Mutations in a minibinder against the MADS-box protein SOC1

The target was the MADS-box protein SOC1 from Myrtoideae.

Target sequence: MVRGKTLMRRIENATSRQVTFSKRRNGLLKKAFELSVLCDAEVALIIFSPRGKLYEFASSSMNETIERYHRHTKDTRTGSKSVEENMQHLKDEAANMMKKIELLEDSRRKLLGEGLGSCSIEELQQLEQQLERTVISIRARKTQVFKEQIDKLKEKEKILTAENAILTEKCGIKPPQRANECRESPLLRESSPSSEVETGLFIGPPETRARRPLFQN

Starting minibinder sequence: EVEVVAFDPDDDGDDEMEALMLIVTKDSASAFLLTYDEDGRLEVYELTDDEEGRRIVDYFISRIQQ

The two are predicted to dock like this:
């Protein structure tokens, strides 16, 4: 419960204020960053916590933003007849920023799957494009993982094939026909009986010749 | 107003978040006081370019530059 001096207003929701400070601080920091990007503006945010601690953020440089702020306020005060036009301009910018914040919160809800029924075609296209970029990144990582797995399996195949050939030779069993080849072609120097098998040619998987018979049923 | 900013918050008084946002473009500069209402919605108050508004802005800035 909070009771005390407020800036002209008193806020009564005492039960949640302590728990939500960090969320509100992070929300304001996020809004300040989003405003700096969306409005091409330098933004500085200065936050006092309920316990008097100070937090600050600046999109580029806090000191430079402050100096530009002072410079602009001196300009409007020097009697340029644009003082009242600048005030109206600032009010319009504030209203636009509030609308932007609402649009961003709406967009966030829509990314979570809420409120899609009120989306225009363009909004749905933007959501789709954003999700597509994410899918592309995920697919790239999946491909890398599969390549690593394939490389491991290829190395294991080489080891087992060499081991199998050694054992087969020691036991007097003829080596598997295709395990060893490349044919440089001439097949006949060691052409062996053609009752052979096809297995490690391209890595277990038929991905090689495997087009078929092995999985044929 | 400046009363809360110029007066150190007491344990009884100032449990509420207060924030200043400065927004500077090439053509304009504005300052806003940000707080949350009882429903947790963000409230934005534009600070005017008079002595009161400038005092509030200067209070926040001075706290950073201490």
């Amino acid at each position: 419960m909070v009771r005390g001096k407020t800036l002209m207003r008193r806020i009564e929701n005492a039960t949640s204020r302590q728990v939500t400070f960090s969320k509100r601080r992070n929300g304001l920091l996020k809004k300040a960053f989003e405003l700096s990007v969306l409005c091409d503006a330098e933004v500085a945010l200065i936050i006092f916590s309920p316990r008097g601690k100070l937090y600050e953020f600046a999109s580029s440089s806090m000191n430079e933003t402050i100096e530009r702020y002072h410079r602009h306020t001196k300009d409007t005060r020097t009697g340029s007849k644009s003082v009242e036009e600048n005030m109206q301009h600032l009010k319009d910018e504030a209203a636009n920023m509030m609308k932007k914040i609402e649009l961003l919160e709406d967009s966030r809800r829509k990314l979570l799957g809420e409120g899609l029924g009120s989306c225009s075609i363009e909004e749905l296209q933007q959501l789709e494009q954003q999700l597509e970029r994410t899918v592309i990144s995920i697919r790239a990582r999946k491909t890398q993982v599969f390549k690593e797995q394939i490389d491991k399996l290829k190395e294991k195949e080489k080891i087992l094939t060499a081991e199998n050939a050694i054992l087969t030779e020691k036991c007097g069993i003829k080596p598997p026909q295709r395990a060893n080849e490349c044919r440089e072609s001439p097949l006949l120097r060691e052409s062996s009986p053609s009752s052979e098998v096809e297995t490690g040619l391209f890595i277990g998987p038929p991905e090689t010749r495997a087009r078929r018979p092995l999985f044929q049923n | 107003e400046v009363e809360v900013v110029a007066f150190d918050p007491d344990d009884d008084g100032d449990d509420e978040m207060e924030a200043l946002m400065l927004i500077v473009t090439k053509d304009s500069a504005s300052a806003f006081l940000l707080t949350y209402d009882e429903d947790g919605r963000l409230e934005v108050y534009e600070l005017t370019d008079d002595e009161e508004g400038r005092r509030i802005v200067d209070y926040f800035i001075s706290r950073i530059q201490q």

All structures and changes in binding described here were predicted by computation, and none was observed experimentally.

1. The first design changed binder Asp14 to Tyr and Val24 to Ser. Asp14, in a loop, had no stable contact, whereas Val24, in the first strand, paired its backbone with target Glu42 and rested against Arg68 and Tyr69. The design was predicted to bind worse than the start. Tyr14 reached target Pro50, but the binder moved and Ser24 kept only the backbone bond, suggesting that serine was too small and polar for this site.

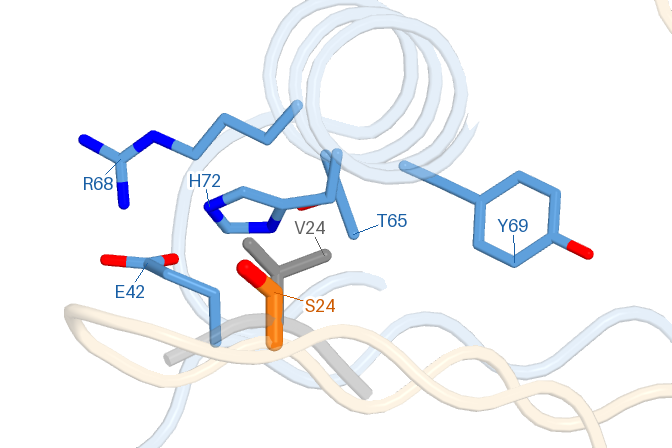
Binder Val24 to Ser near target Glu42, Arg68 and Tyr69, with the old side chain gray, the new one orange and target residues blue. In every panel, a dashed line is a polar contact in that particular model; a bond that most other predictions lack is treated as absent in the text.

2. In the binder's helix, Val57, which touched target Tyr69, became Thr, and Arg63, which touched Phe48, became Lys. Predicted binding was essentially unchanged, and the start remained the current lead. Both contacts survived and Lys63 added target Leu54, consistent with conservative substitutions.

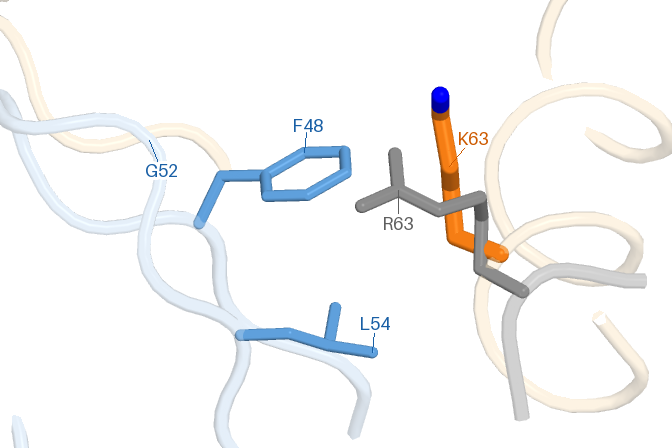
Binder Arg63 to Lys beside target Phe48, Gly52 and Leu54.

3. Binder Ser28 to Gly was combined with Ile64 to Arg. Ser28, in the second strand, grazed target His72, while the helical Ile64 lay against Ile46, Leu54 and Met62. This design ranked better and became the current lead. In a shifted pose, Arg64 retained target Leu54 and Met62 and added a salt bridge to Glu56 and a hydrogen bond to Asn63. Arginine plausibly suited a hydrophobic patch with a polar rim, although Gly28 may also have contributed.

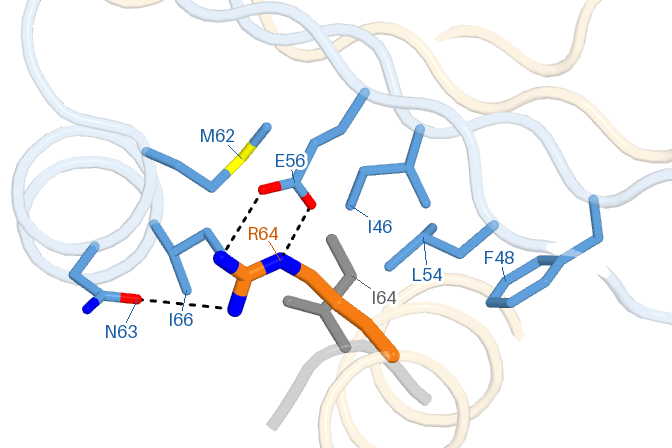
Binder Ile64 to Arg among target Leu54, Glu56, Met62 and Asn63.

4. Binder Glu38, a loop residue with no lasting contact, was mutated to Gln, and Arg63, against target Phe48, to Asn. The pair was predicted to weaken binding. Asn63 still touched Phe48, but the binder moved, parting its Met17 from target Arg25 and its Leu42 from Lys31. Since lysine had been tolerated, position 63 may prefer a long, basic side chain.

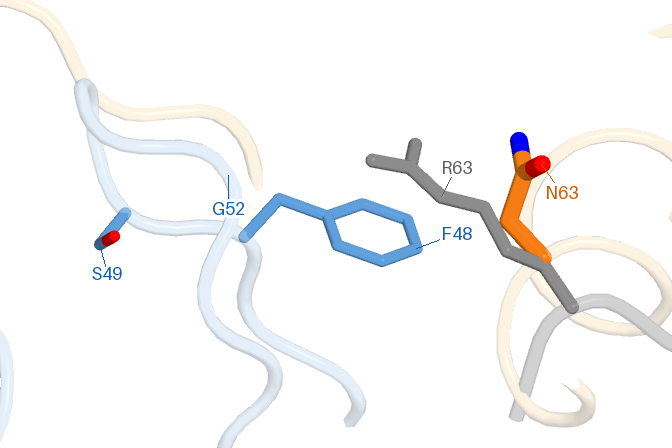
Binder Arg63 to Asn beside target Phe48, Ser49 and Gly52.

5. The next mutations were binder Asp14 to Trp, at a loop position free of steady contacts, and Ala29 to Pro, where the second strand met target Tyr69 and His72. The design came out behind in the prediction. Trp14 reached target Arg17 and Pro29 kept both neighbors, but binder Val24 lost Tyr69, and Thr25 lost Ala41 and its hydrogen bond to His72. Proline, being rigid and lacking an amide hydrogen, may have distorted the adjoining strands.

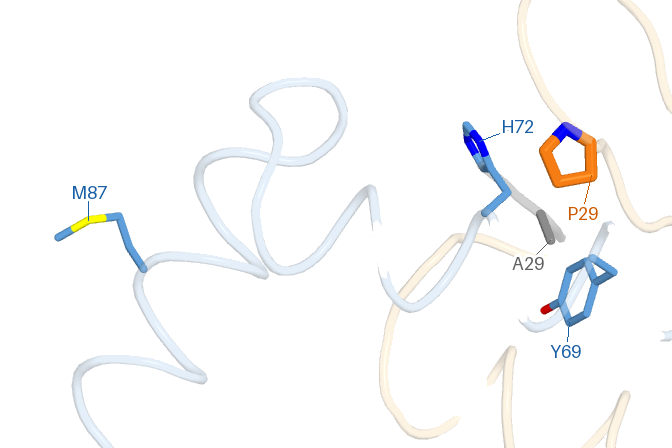
Binder Ala29 to Pro near target Tyr69, His72 and Met87.

6. Binder Gly40, in the third strand, became Asp, and Asp49, in a loop, became Asn. Gly40 had only brushed target Arg24 and Glu102, and Asp49 had brushed Thr76. The mutations were predicted to improve binding, and both joined the current lead. Asp40 formed a salt bridge with target Arg24, while Asn49 settled against Thr73 and hydrogen-bonded to its backbone. Either new polar interaction could account for the gain.

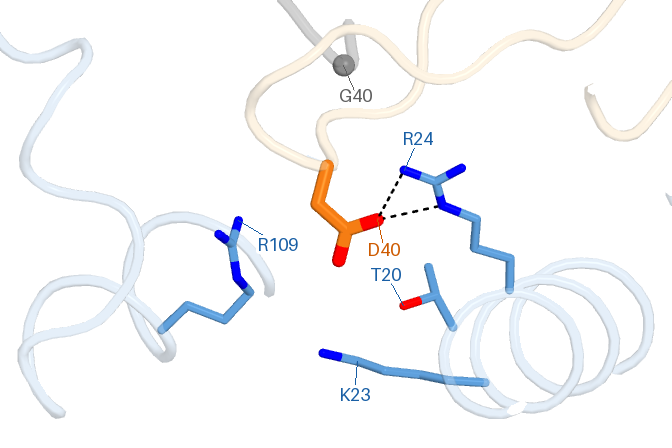
Binder Gly40 to Asp near target Lys23, Arg24 and Arg109.

7. Gly28 to Pro and Ala29 to Gln altered adjacent binder residues, the first lightly touching target His72 and Met87, the second lying against Tyr69 and His72. Predicted binding was far worse. Gln29 added a hydrogen bond to the backbone of target Arg68, but Pro28 made no stable contact, and binder Val24 and Thr25 lost the same contacts as in design 5. This corner probably had little tolerance for larger or stiffer residues.

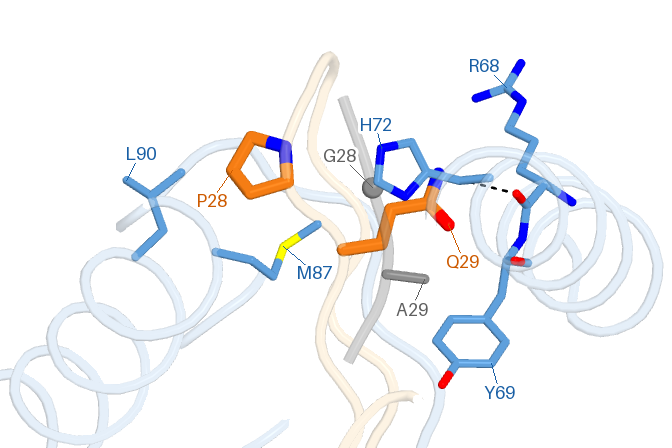
Binder Gly28 to Pro and Ala29 to Gln near target Arg68, Tyr69 and His72.

8. Binder Asp14 to Trp and Ala29 to Pro were then applied to the updated lead, in which Asp14 still lacked a partner and Ala29 still touched target Tyr69 and His72. The design ranked worse. Trp14 found no partner this time, and binder Val24 lost target Arg68 and Tyr69 as Thr25 lost Ala41. All three designs that replaced Ala29 had thus loosened the first strand's contacts, which suggested a need for alanine's compactness.

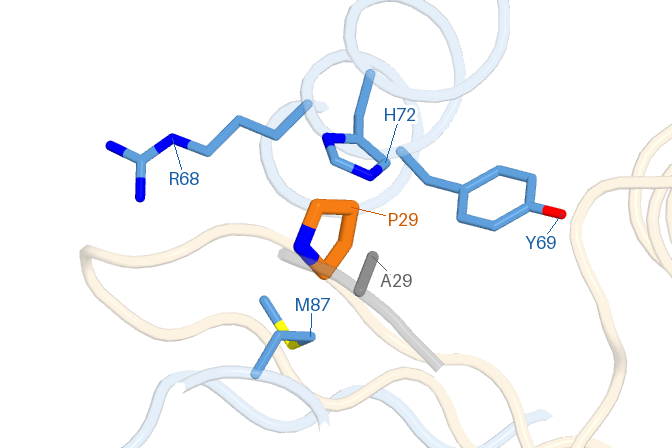
Binder Ala29 to Pro beside target Arg68, Tyr69, His72 and Met87.

9. Binder Tyr36, lying on target Arg24 and Leu28 from the second strand, was changed to Phe, and the helical Tyr59, then without a steady contact, to Trp. These mutations were predicted to impair binding. Phe36 kept both contacts and Trp59 gained target Phe48, so the contacts did not explain the result.

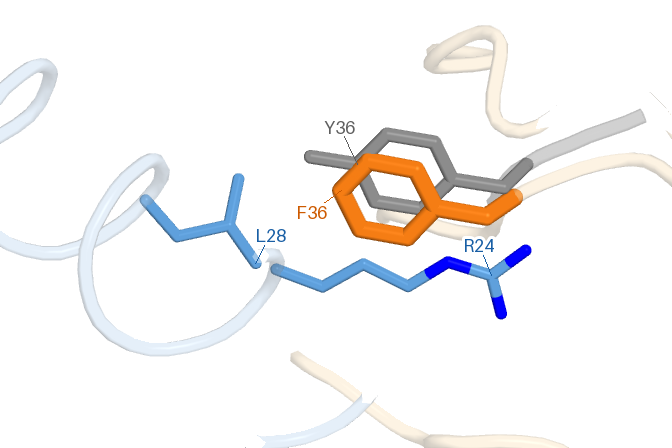
Binder Tyr36 to Phe against target Arg24 and Leu28.

10. Ser30 to Asn changed a binder strand residue that touched target Lys91, and Asp39 to Pro a loop residue that skimmed Ser118. The design fell far behind in the prediction. The binder moved, Asn30 exchanged target Lys91 for a marginal contact with Tyr69, and Pro39 only grazed Arg24. The lost Lys91 contact, or a stiffened loop just before binder Asp40, may have been responsible.

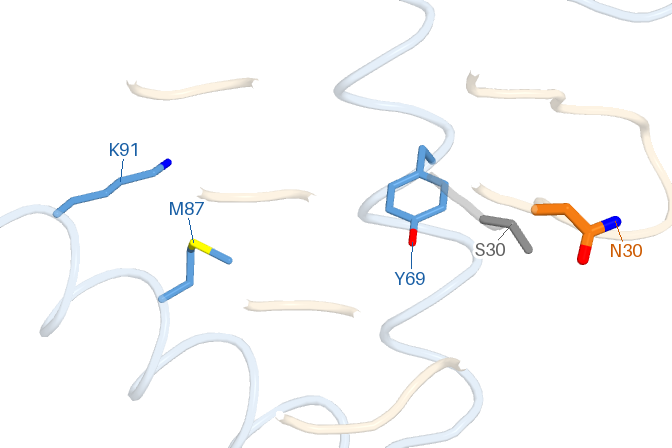
Binder Ser30 to Asn near target Tyr69, Met87 and Lys91.

11. Binder Val2, in a loop with no regular target contact, became Ala, and Leu20, whose backbone paired with target Ile46, became Asp. This design was predicted to bind far worse. The backbone bond persisted, but binder Phe60 lost target Phe48, Leu34 lost Leu28, and Asn49 lost its hydrogen bond to Thr73. Aspartate is a poor strand former, and its charge was probably unwelcome beside nonpolar Ile46 and Phe48.

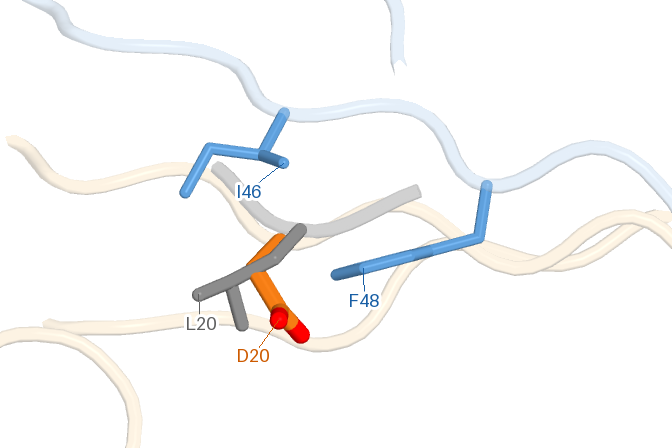
Binder Leu20 to Asp beside target Ile46 and Phe48.

12. Asp15 to Asn, in a binder loop that brushed target Pro50, accompanied Tyr36 to Arg, at the position covering target Arg24 and Leu28. The design ranked far worse. Arg36 brought a positive charge close to Arg24, and both it and binder Leu42 lost target Leu28. Repulsion and reduced hydrophobic cover were the likely causes, as the contact at position 15 was unchanged.

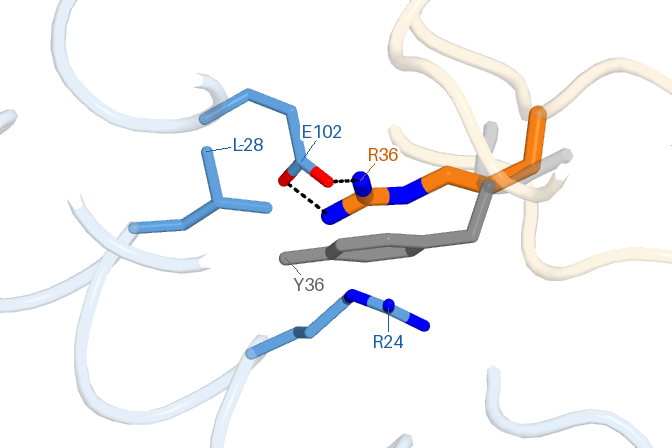
Binder Tyr36 to Arg near target Arg24, Leu28 and Glu102.

13. In the binder's third strand, Arg41 and Glu46 both became Lys. Arg41 had sat near the similarly charged target Lys110, and Glu46 had formed a salt bridge with Lys91. The change was predicted to weaken binding. Neither lysine held a stable contact, and losing the salt bridge probably outweighed any relief from repulsion.

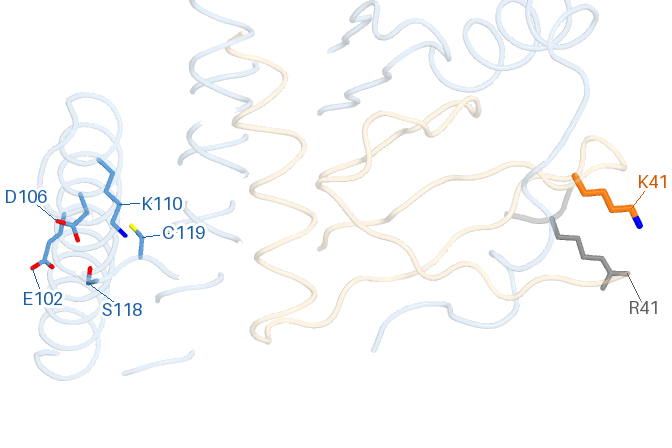
Binder Arg41 to Lys near target Glu102, Asp106 and Lys110.

14. Binder Ala6, a loop residue without a consistent partner, was mutated to Ile, and Glu18, backbone-paired with target Phe48, to Lys. The design came out behind in the prediction. The pose changed, but Lys18 kept the pairing and Ile6 gained no steady contact, leaving no clear explanation.

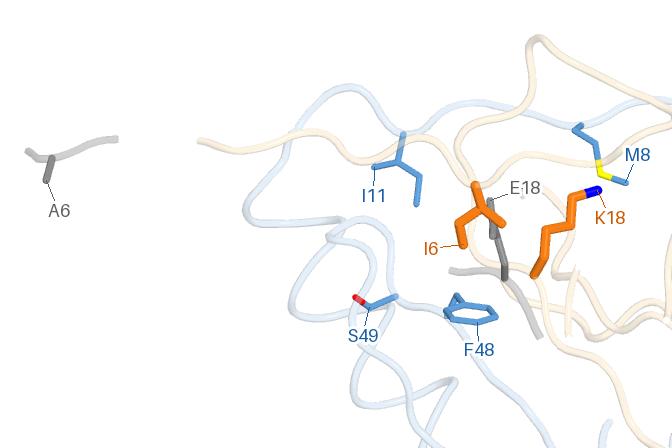
Binder Ala6 to Ile and Glu18 to Lys with target Met8, Ile11, Phe48 and Ser49.

15. Two binder loop mutations followed, Asp11 to Ser and Met17 to Glu. Asp11 had grazed target Arg17, while Met17 nestled among Phe21, Arg24, Leu28 and Ile47. The pair was predicted to impair binding severely. Ser11 had no stable contact, Glu17 kept only target Phe21 and Arg24, and binder Leu34 also lost Leu28. A carboxylate seemed ill suited to this largely hydrophobic pocket, despite the nearby arginine.

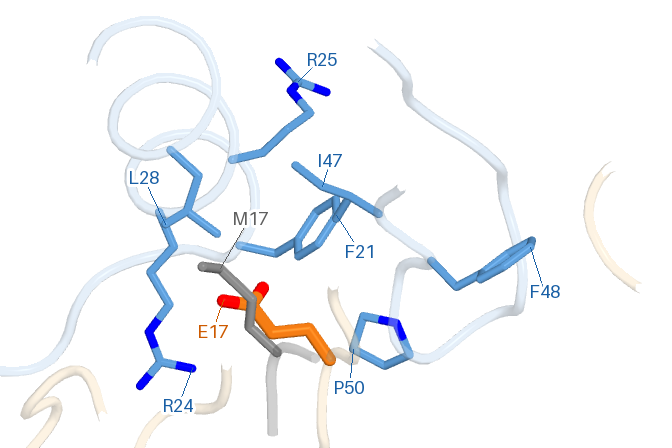
Binder Met17 to Glu among target Phe21, Arg24, Leu28 and Ile47.

The best design overall was design 6, carrying Ser28 to Gly, Gly40 to Asp, Asp49 to Asn and Ile64 to Arg. It ranked far better than the start, and its interface was predicted with confidence.

Final minibinder sequence: EVEVVAFDPDDDGDDEMEALMLIVTKDGASAFLLTYDEDDRLEVYELTNDEEGRRIVDYFISRRQQ

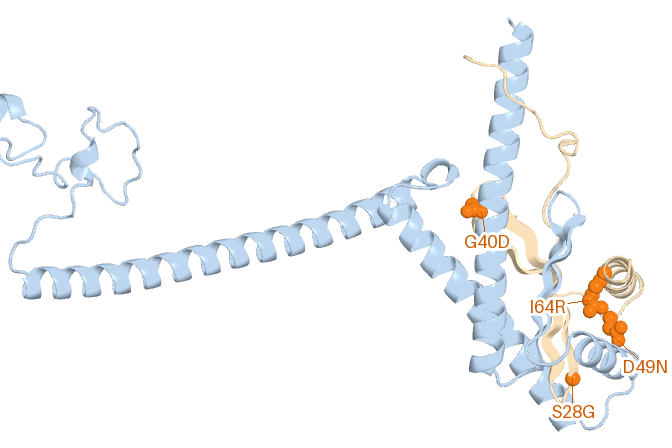
The final complex, with the target pale blue, the binder pale orange and side chains that differ from the start as orange spheres.

The predictions favored a binder that extended the target's sheet, with binder residues 18, 20, 22 and 24 pairing through their backbones with target Phe48, Ile46, Ala44 and Glu42. Around this strand they favored nonpolar cover: binder Met17, Leu34, Tyr36 and Leu42 around target Leu28, Met21 against Ala32, Leu35 and Val43, Phe60 on Ile46 and Phe48, and Val24 and a compact Ala29 on Tyr69. Long basic side chains suited binder positions 63 and 64. Polar partners completed the modelled interface, with binder Arg64 meeting target Glu56, Asp40 meeting Arg24, Glu46 meeting Lys91 and Asn49 meeting Thr73.

Because mutations came in pairs, their individual effects remained inferences. With that caveat, the predictions argued against acidic residues at binder positions 17 and 20, positive charges at 36 and 46, serine at 24, larger residues at 28 to 30, and proline at 28, 29 or 39.